The starting design is a nanobody that lies against an ASCH domain-containing protein from Pseudomonadota, touching it with all three CDR loops and part of the framework.

Target sequence: MADELGQLVLAGIKCATAGSVWSYESSGKGVPKPGDLSVVTDANDIPLCIIETVQVDVMPFSAVSEEFAATEGEGDGSLDYWRKVHVDFFTRECESSGRRFSQDMLLACERFRVVYPREAGTRTA

Starting nanobody: QVQLVESGGGLVQAGGSLRLSCAASGFDSSTAWVAWYRQAPGKEREWVAAISEDGGDKKYADSVKGRFTISRDNAKNTVYLQMNSLKPEDTAVYYCYVDLTQEYWGQGTQVTVSA

Folding the sequences together gives this model.
């Protein structure tokens, strides 16, 4: 799973990600901000690329759009696929922290671009 | 105990303005994002706006962008929603929300916008 997501980022297919606001706050780092740089790694912590956060929207799980799901680029890029996978992911995350998943849970919906290596993250125009 | 208490609702004519307050107690509101939601009769609850811990980031639902402004005064442990250019479609009970160890909701304040 992690190896697949990193390859989608390198291929320019995955250009967004979503995380729960409460988990960002719990980590002590807070919600991502435009200009932040992050290293994308494979399942063995080997660096694949560096991404830059370009935009962050905060909204509940229930408000995530078809356009954002397509930008995240997982599966067939559909909102239905996005919701199925993310209900499962966030339910597990919440349960591990003694919480309950809710459609009203706030997400940080981050859009990013690959900034290194220079040719990664590009799709054919 | 974590509590959120909304106030400032009322009846207003279309085109008018209201300012809602969400007074927080039992936690330091500067440690968490706070959001406003609303629910009209017979409809599902709808997110309206959210504000970051320090007030530096503010996000709005498309239906209210340019008309509503969220703000906070962390010295008073209070979050505000300034609602301008109100429309009948804005009629709803407005709720304040925070997610700390669990979700917390206020009791709600009624906003009614007459045509």
């Amino acid at each position: 799973m992690a190896d697949e997501l990193g390859q989608l980022v390198l291929a320019g297919i995955k250009c967004a990600t979503a995380g729960s606001v409460w988990s960002y706050e719990s980590s002590g780092k807070g919600v991502p901000k435009p200009g932040d740089l992050s290293v994308v790694t494979d399942a063995n912590d080997i660096p694949l690329c560096i991404i830059e956060t370009v935009q962050v929207d905060v909204m509940p799980f229930s408000a995530v759009s078809e356009e954002f799901a397509a930008t995240e680029g997982e599966g067939d890029g559909s909102l239905d696929y996005w919701r199925k996978v993310h209900v499962d992911f966030f339910t597990r995350e919440c349960e591990s922290s003694g919480r309950r998943f809710s459609q009203d849970m706030l997400l940080a919906c981050e859009r990013f671009r690959v900034v290194y290596p220079r040719e990664a993250g590009t799709r054919t125009a | 105990q974590v509590q959120l208490v909304e106030s400032g609702g009322g009846l207003v004519q279309a085109g008018g303005s209201l300012r809602l307050s969400c007074a927080a107690s039992g936690f330091d509101s500067s440690t968490a994002w706070v959001a406003w939601y609303r629910q009209a009769p017979g409809k599902e609850r709808e997110w309206v706006a959210a504000i970051s811990e320090d007030g530096g980031d503010k996000k709005y639902a498309d239906s209210v962008k340019g008309r509503f402004t969220i703000s906070r005064d962390n010295a008073k442990n209070t979050v505000y929603l300034q609602m301008n250019s109100l429309k009948p479609e804005d009629t709803a009970v407005y709720y304040c929300y925070v997610d700390l160890t669990q979700e917390y909701w206020g009791q709600g304040t009624q906003v009614t916008v007459s045509a």

Numbering runs sequentially along each chain and follows no antibody scheme. All structures here are modelled, so every effect on binding is a prediction, not a measurement.

In CDR1, Trp33 rests on the target's Val21, Val31 and Val58, and its backbone hydrogen-bonds to the target's Glu25. CDR2 reaches the target's Lys33 and the strand around Val58, while CDR3 meets the target's Trp22, Arg99, Ser102 and Leu106. From the framework, Tyr37, Arg45 and Trp105 gather around the target's Asp104, and Trp47 covers its Pro60. Each mutant is compared with the parent sequence, the best design up to that point.

The first swap, D99N in CDR3, is disfavored by the calculation. The binder's Asp99 lies against the target's Trp22 and forms a salt bridge with its Arg99. Asparagine has nearly the same shape but no charge, and the mutant finds no reliable pose, which suggests that the ion pair matters.

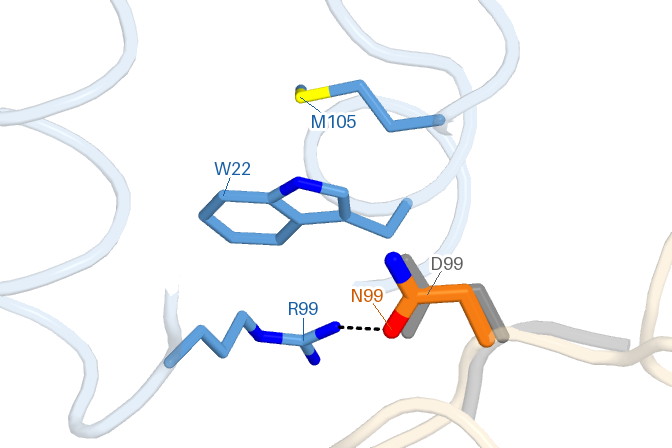
D99N beside the target's Trp22, Arg99 and Met105, with the old side chain gray, the new one orange and target residues blue. In every panel, a dashed line is a polar contact in that particular model; some don't hold up in repeat predictions, and the text doesn't count them.

With K59L and Y97H together, the modelled interface deteriorates sharply. In the parent, Lys59 hydrogen-bonds to the backbone of the target's Val56 and touches its Val58, while Tyr97 leans on the target's Leu106. Leucine cannot donate that bond, and histidine is smaller and more polar than tyrosine. No dependable pose remains, and either swap could be responsible.

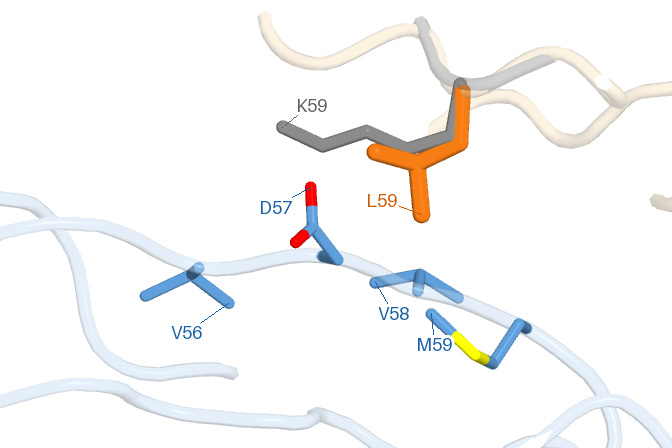
K59L near the target's Val56 to Met59, with the mutant laid onto the parent's pose.

W33F is expected to hurt badly, although it keeps an aromatic ring. Tryptophan spans the target's Val21, Val31 and Val58, whereas the phenylalanine mutant has no settled placement. A single ring is probably too small for this hydrophobic patch.

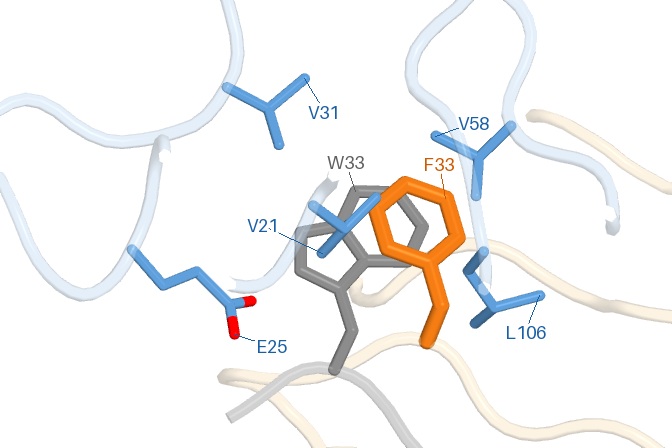
W33F among the target's Val21, Glu25, Val31, Val58 and Leu106.

A35S makes the nanobody much less likely to bind, by the model. Ala35 only grazes the target's Leu106, yet with serine the complex can no longer be placed with confidence. So faint a contact explains little, though a hydroxyl may be poorly accommodated in this greasy spot.

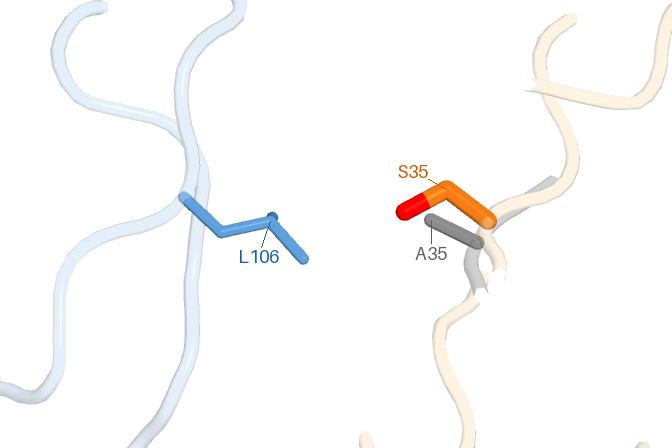
A35S next to the target's Leu106.

The calculation strongly disfavors E53D in CDR2. Glu53 sits close to the like charge of the target's Glu25, and aspartate keeps that charge on a shorter arm. The pose becomes uncertain, for reasons the contacts do not reveal.

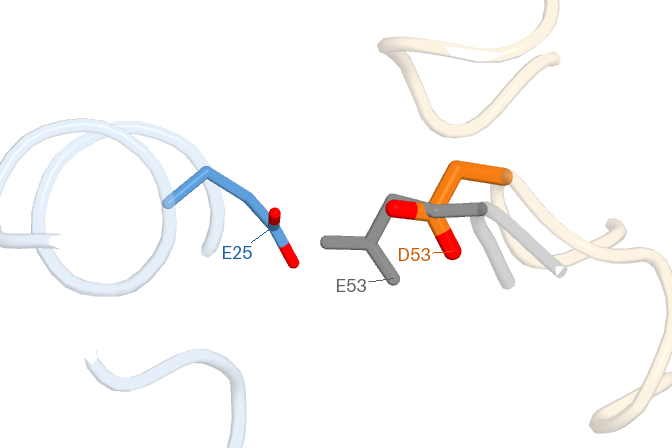
E53D near the target's Glu25.

With A32V in CDR1, the modelled interface improves. Alanine scarcely reaches the target's Glu25, but valine packs against it, plausibly filling a gap at the edge of the site. This mutant becomes the parent sequence.

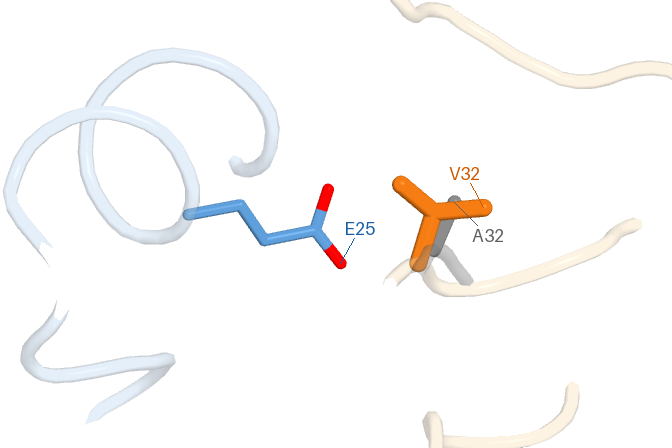
A32V beside the target's Glu25.

E103D is expected to reduce affinity. The binder's Glu103 hydrogen-bonds to the target's Ser102, whereas aspartate only brushes it. The charge is unchanged, so the likely problem is reach: the side chain is one methylene too short.

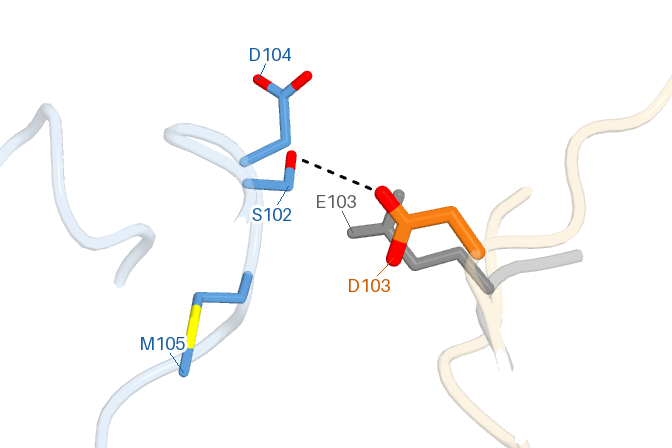
E103D with the target's Ser102, Asp104 and Met105.

The pair W33N and A50K is heavily disfavored by the calculation, and no credible pose emerges. Asparagine removes the broad ring that covers the target's valines, and lysine puts a long, charged chain where Ala50 just touches the target's Leu106. Both seem ill suited to a nonpolar surface, but their effects cannot be separated.

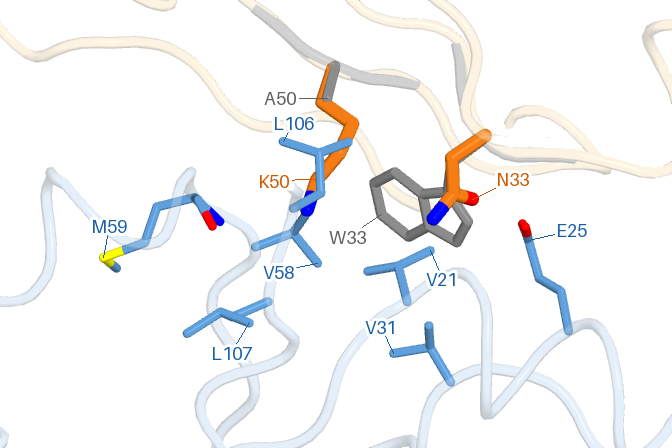
W33N and A50K laid onto the parent's pose, near the target's Val21, Val31, Val58 and Leu106.

D99Q leaves the binder less likely to bind, by the model. Glutamine still rests against the target's Trp22, but the salt bridge to the target's Arg99 is gone. Both neutral amides have now fallen short of aspartate, pointing to the negative charge as the useful feature.

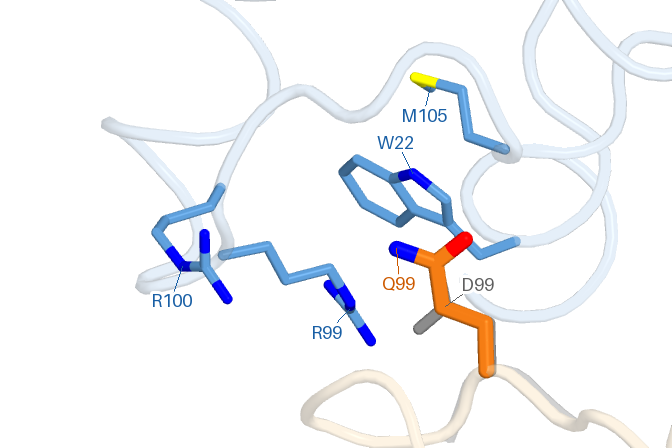
D99Q with the target's Trp22, Arg99, Arg100 and Met105.

V32K is expected to enhance affinity substantially. Lysine keeps valine's packing against the target's Glu25 and adds a salt bridge to it, as suits a hydrocarbon chain with a positive tip. Elsewhere, the binder's Thr101 gains a backbone hydrogen bond to the target's Arg99. Lys32 is carried forward in the new parent sequence.

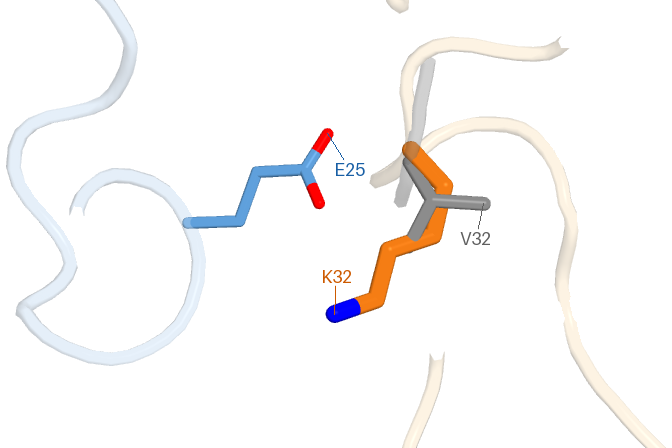
V32K beside the target's Glu25.

Combining Y97K with L100I causes the modelled interface to deteriorate severely. Lys97 makes no lasting contact where tyrosine lay on the target's Leu106. Ile100 settles against the target's Asp104 and Met105, in place of leucine's backbone hydrogen bond to the target's Arg99. The pose shifts, bringing new packing through the binder's Trp47 and Thr101 but breaking its Lys32 salt bridge and the hydrogen bonds of its Thr101 and Glu103. The new packing apparently cannot replace these polar links.

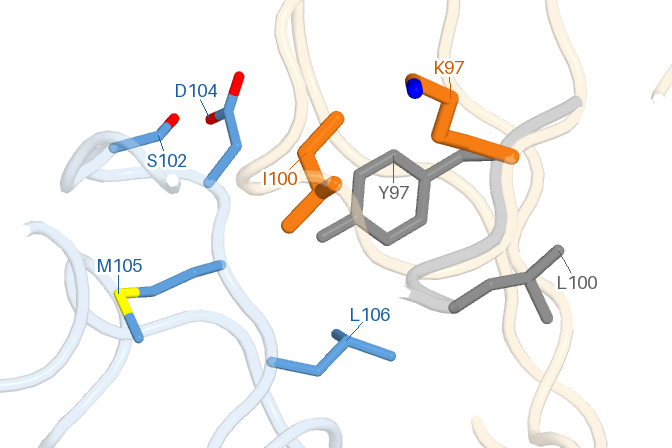
Y97K and L100I near the target's Ser102, Asp104, Met105 and Leu106, with the old binder laid onto the new pose.

K59R with L100N is also expected to hurt greatly. Arg59 keeps lysine's contacts and adds a salt bridge to the target's Asp57, but Asn100 loses the backbone bond to the target's Arg99 and only skims its Trp22. The binder's Lys32 and Trp33 lose their polar links to the target's Glu25, and its Glu103 loses the bond to the target's Ser102. Whichever swap is responsible, a local gain comes with losses across the site.

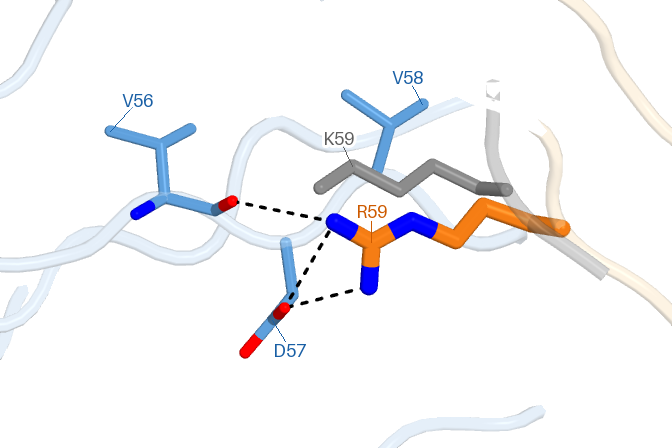
K59R against the target's Val56, Asp57 and Val58.

The calculation disfavors Y97G. Glycine has no side chain to lay on the target's Leu106. The binder's Leu100 and Thr101 find new packing but give up their backbone bonds to the target's Arg99, and the Lys32 salt bridge disappears. This single swap suggests that the tyrosine ring helps hold CDR3, and the wider interface, in position.

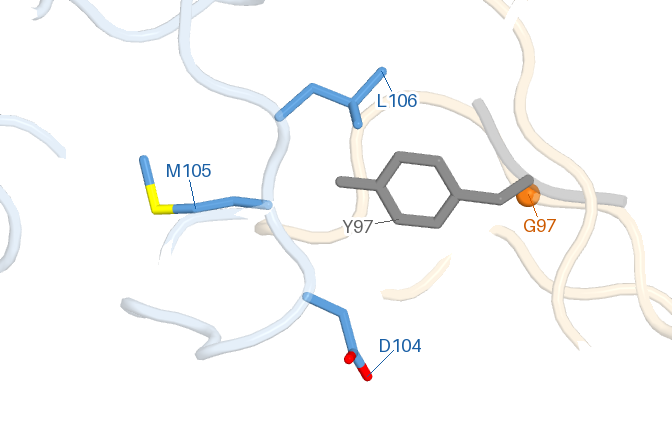
Y97G near the target's Asp104, Met105 and Leu106.

A50D together with E103Y is expected to reduce affinity. Asp50 presses on the target's Val58, an awkward neighbor for a charge. Tyr103 trades the hydrogen bond to the target's Ser102 for one to the backbone of its Arg100, and packs on its Ser102 and Met105. Meanwhile the binder's Lys59 leaves the target's Val56 and Val58 to pair with its Asp57. Neither swap can be singled out as the cause.

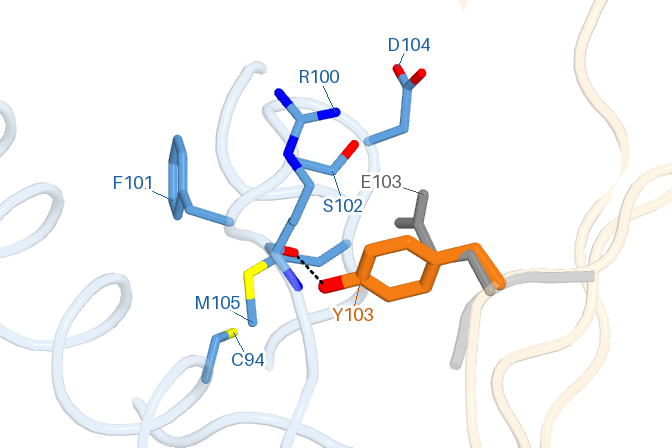
E103Y among the target's Cys94, Arg100, Ser102 and Met105.

By the model, K32S makes binding far less likely. Short, neutral serine hardly touches the target's Glu25, giving up both the packing and the salt bridge. The result fits the pattern from alanine, valine and lysine, in which reach appears to help and reach with a positive charge helps more.

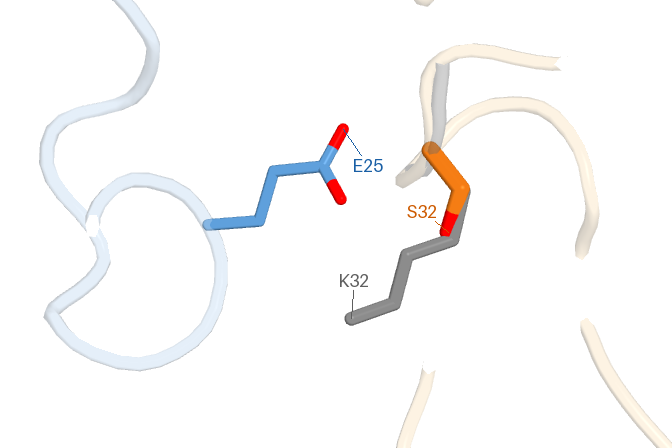
K32S beside the target's Glu25.

K59L, now on its own, is strongly disfavored by the calculation. Leucine still contacts the target's Val58 but cannot hydrogen-bond to the backbone of its Val56. The missing bond may contribute, as may a branched shape that fits the strand less well than lysine's flexible chain.

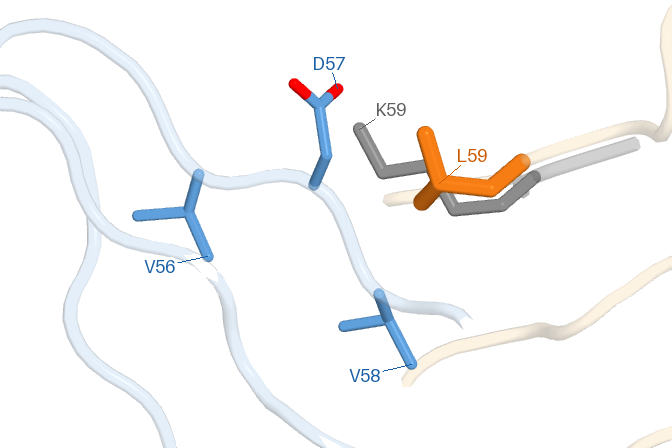
K59L against the target's Val56, Asp57 and Val58.

A35Y with A50P is expected to hurt considerably, and the model offers no trustworthy pose. Both alanines sit at the fringe of the target's Leu106. Tyrosine could crowd that space and proline could distort the binder's backbone, but the pair does not distinguish these possibilities.

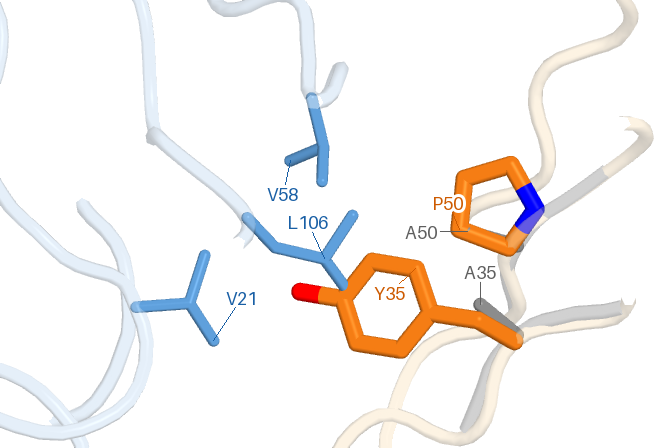
A35Y and A50P laid onto the parent's pose, near the target's Val21, Val58 and Leu106.

Under A35G and T101P, the modelled interface deteriorates drastically, again without a convincing pose. Glycine removes the methyl group near the target's Leu106. Proline restricts CDR3 and lacks an amide hydrogen, just where the backbone of Thr101 bonds to the target's Arg99. Either change might unsettle the complex.

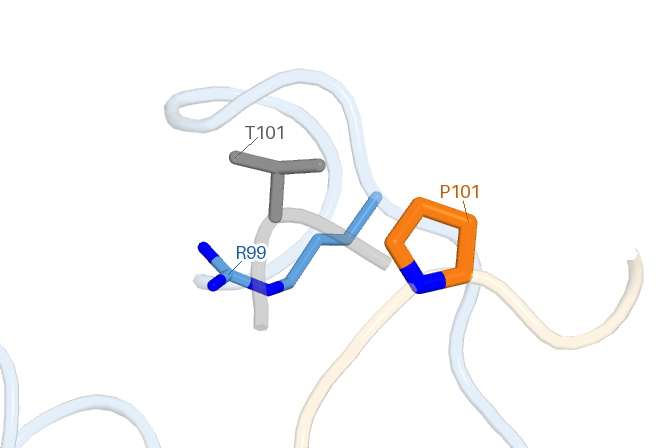
T101P near the target's Arg99, with the mutant laid onto the parent's pose.

K59M with L100E is favored by the calculation. Methionine gives up the hydrogen bond to the target's Val56 but lies along its Asp57 and Val58, and the binder's Trp47 gains contact with the target's Met59. That bond is therefore dispensable here, and an unbranched chain may follow the strand better than leucine does. Glu100 retains the backbone bond to the target's Arg99; its charge may suit that neighborhood, though it forms no salt bridge. The credit belongs to the pair, and both swaps are kept.

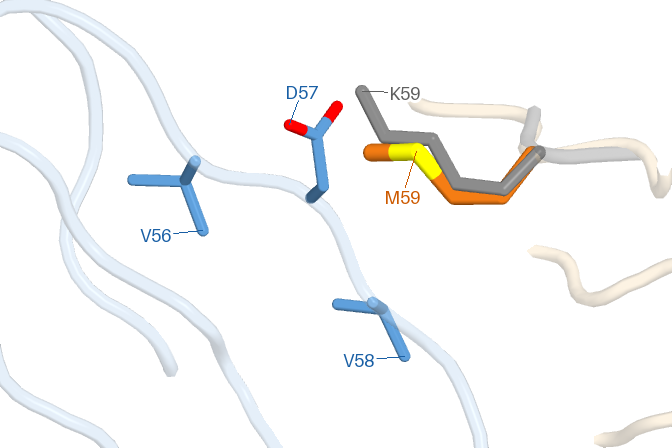
K59M against the target's Val56, Asp57 and Val58.

This last mutant is the best design overall. It differs from the start by A32K, K59M and L100E, has a confidently modelled interface, and is predicted to be much more likely to bind.

Final nanobody: QVQLVESGGGLVQAGGSLRLSCAASGFDSSTKWVAWYRQAPGKEREWVAAISEDGGDKMYADSVKGRFTISRDNAKNTVYLQMNSLKPEDTAVYYCYVDETQEYWGQGTQVTVSA

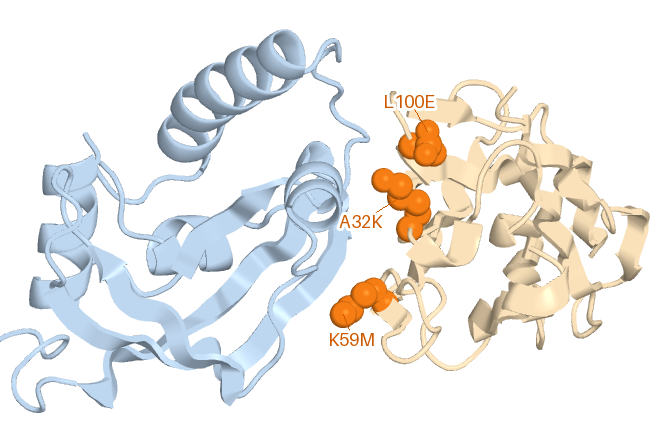
The final complex, with the target pale blue, the binder pale orange and the side chains that differ from the start as orange spheres.

For this target, the predictions favor a nonpolar center bordered by matched charges. The binder needs the large ring of Trp33 over the target's valines and Tyr97 on the target's Leu106, with small alanines at positions 35 and 50 left in place. Around that center, the model prefers lysine at 32 for the target's Glu25, aspartate at 99 for its Arg99, and glutamate at 103 to reach its Ser102. Methionine at 59 and glutamate at 100 are favored together, with the backbone bond from position 100 to the target's Arg99 intact. The framework contacts with the target's Asp104 and Pro60 persist in the final design, as does the salt bridge from binder Asp57 to target Lys33, though these binder positions were never varied.

The predictions argue against shrinking the aromatic anchors, neutralizing Asp99, shortening the side chains at 32, 53 or 103, and placing serine at 35 or leucine at 59. They also warn against new contacts that come at the cost of the established links to the target's Glu25, Arg99 and Ser102.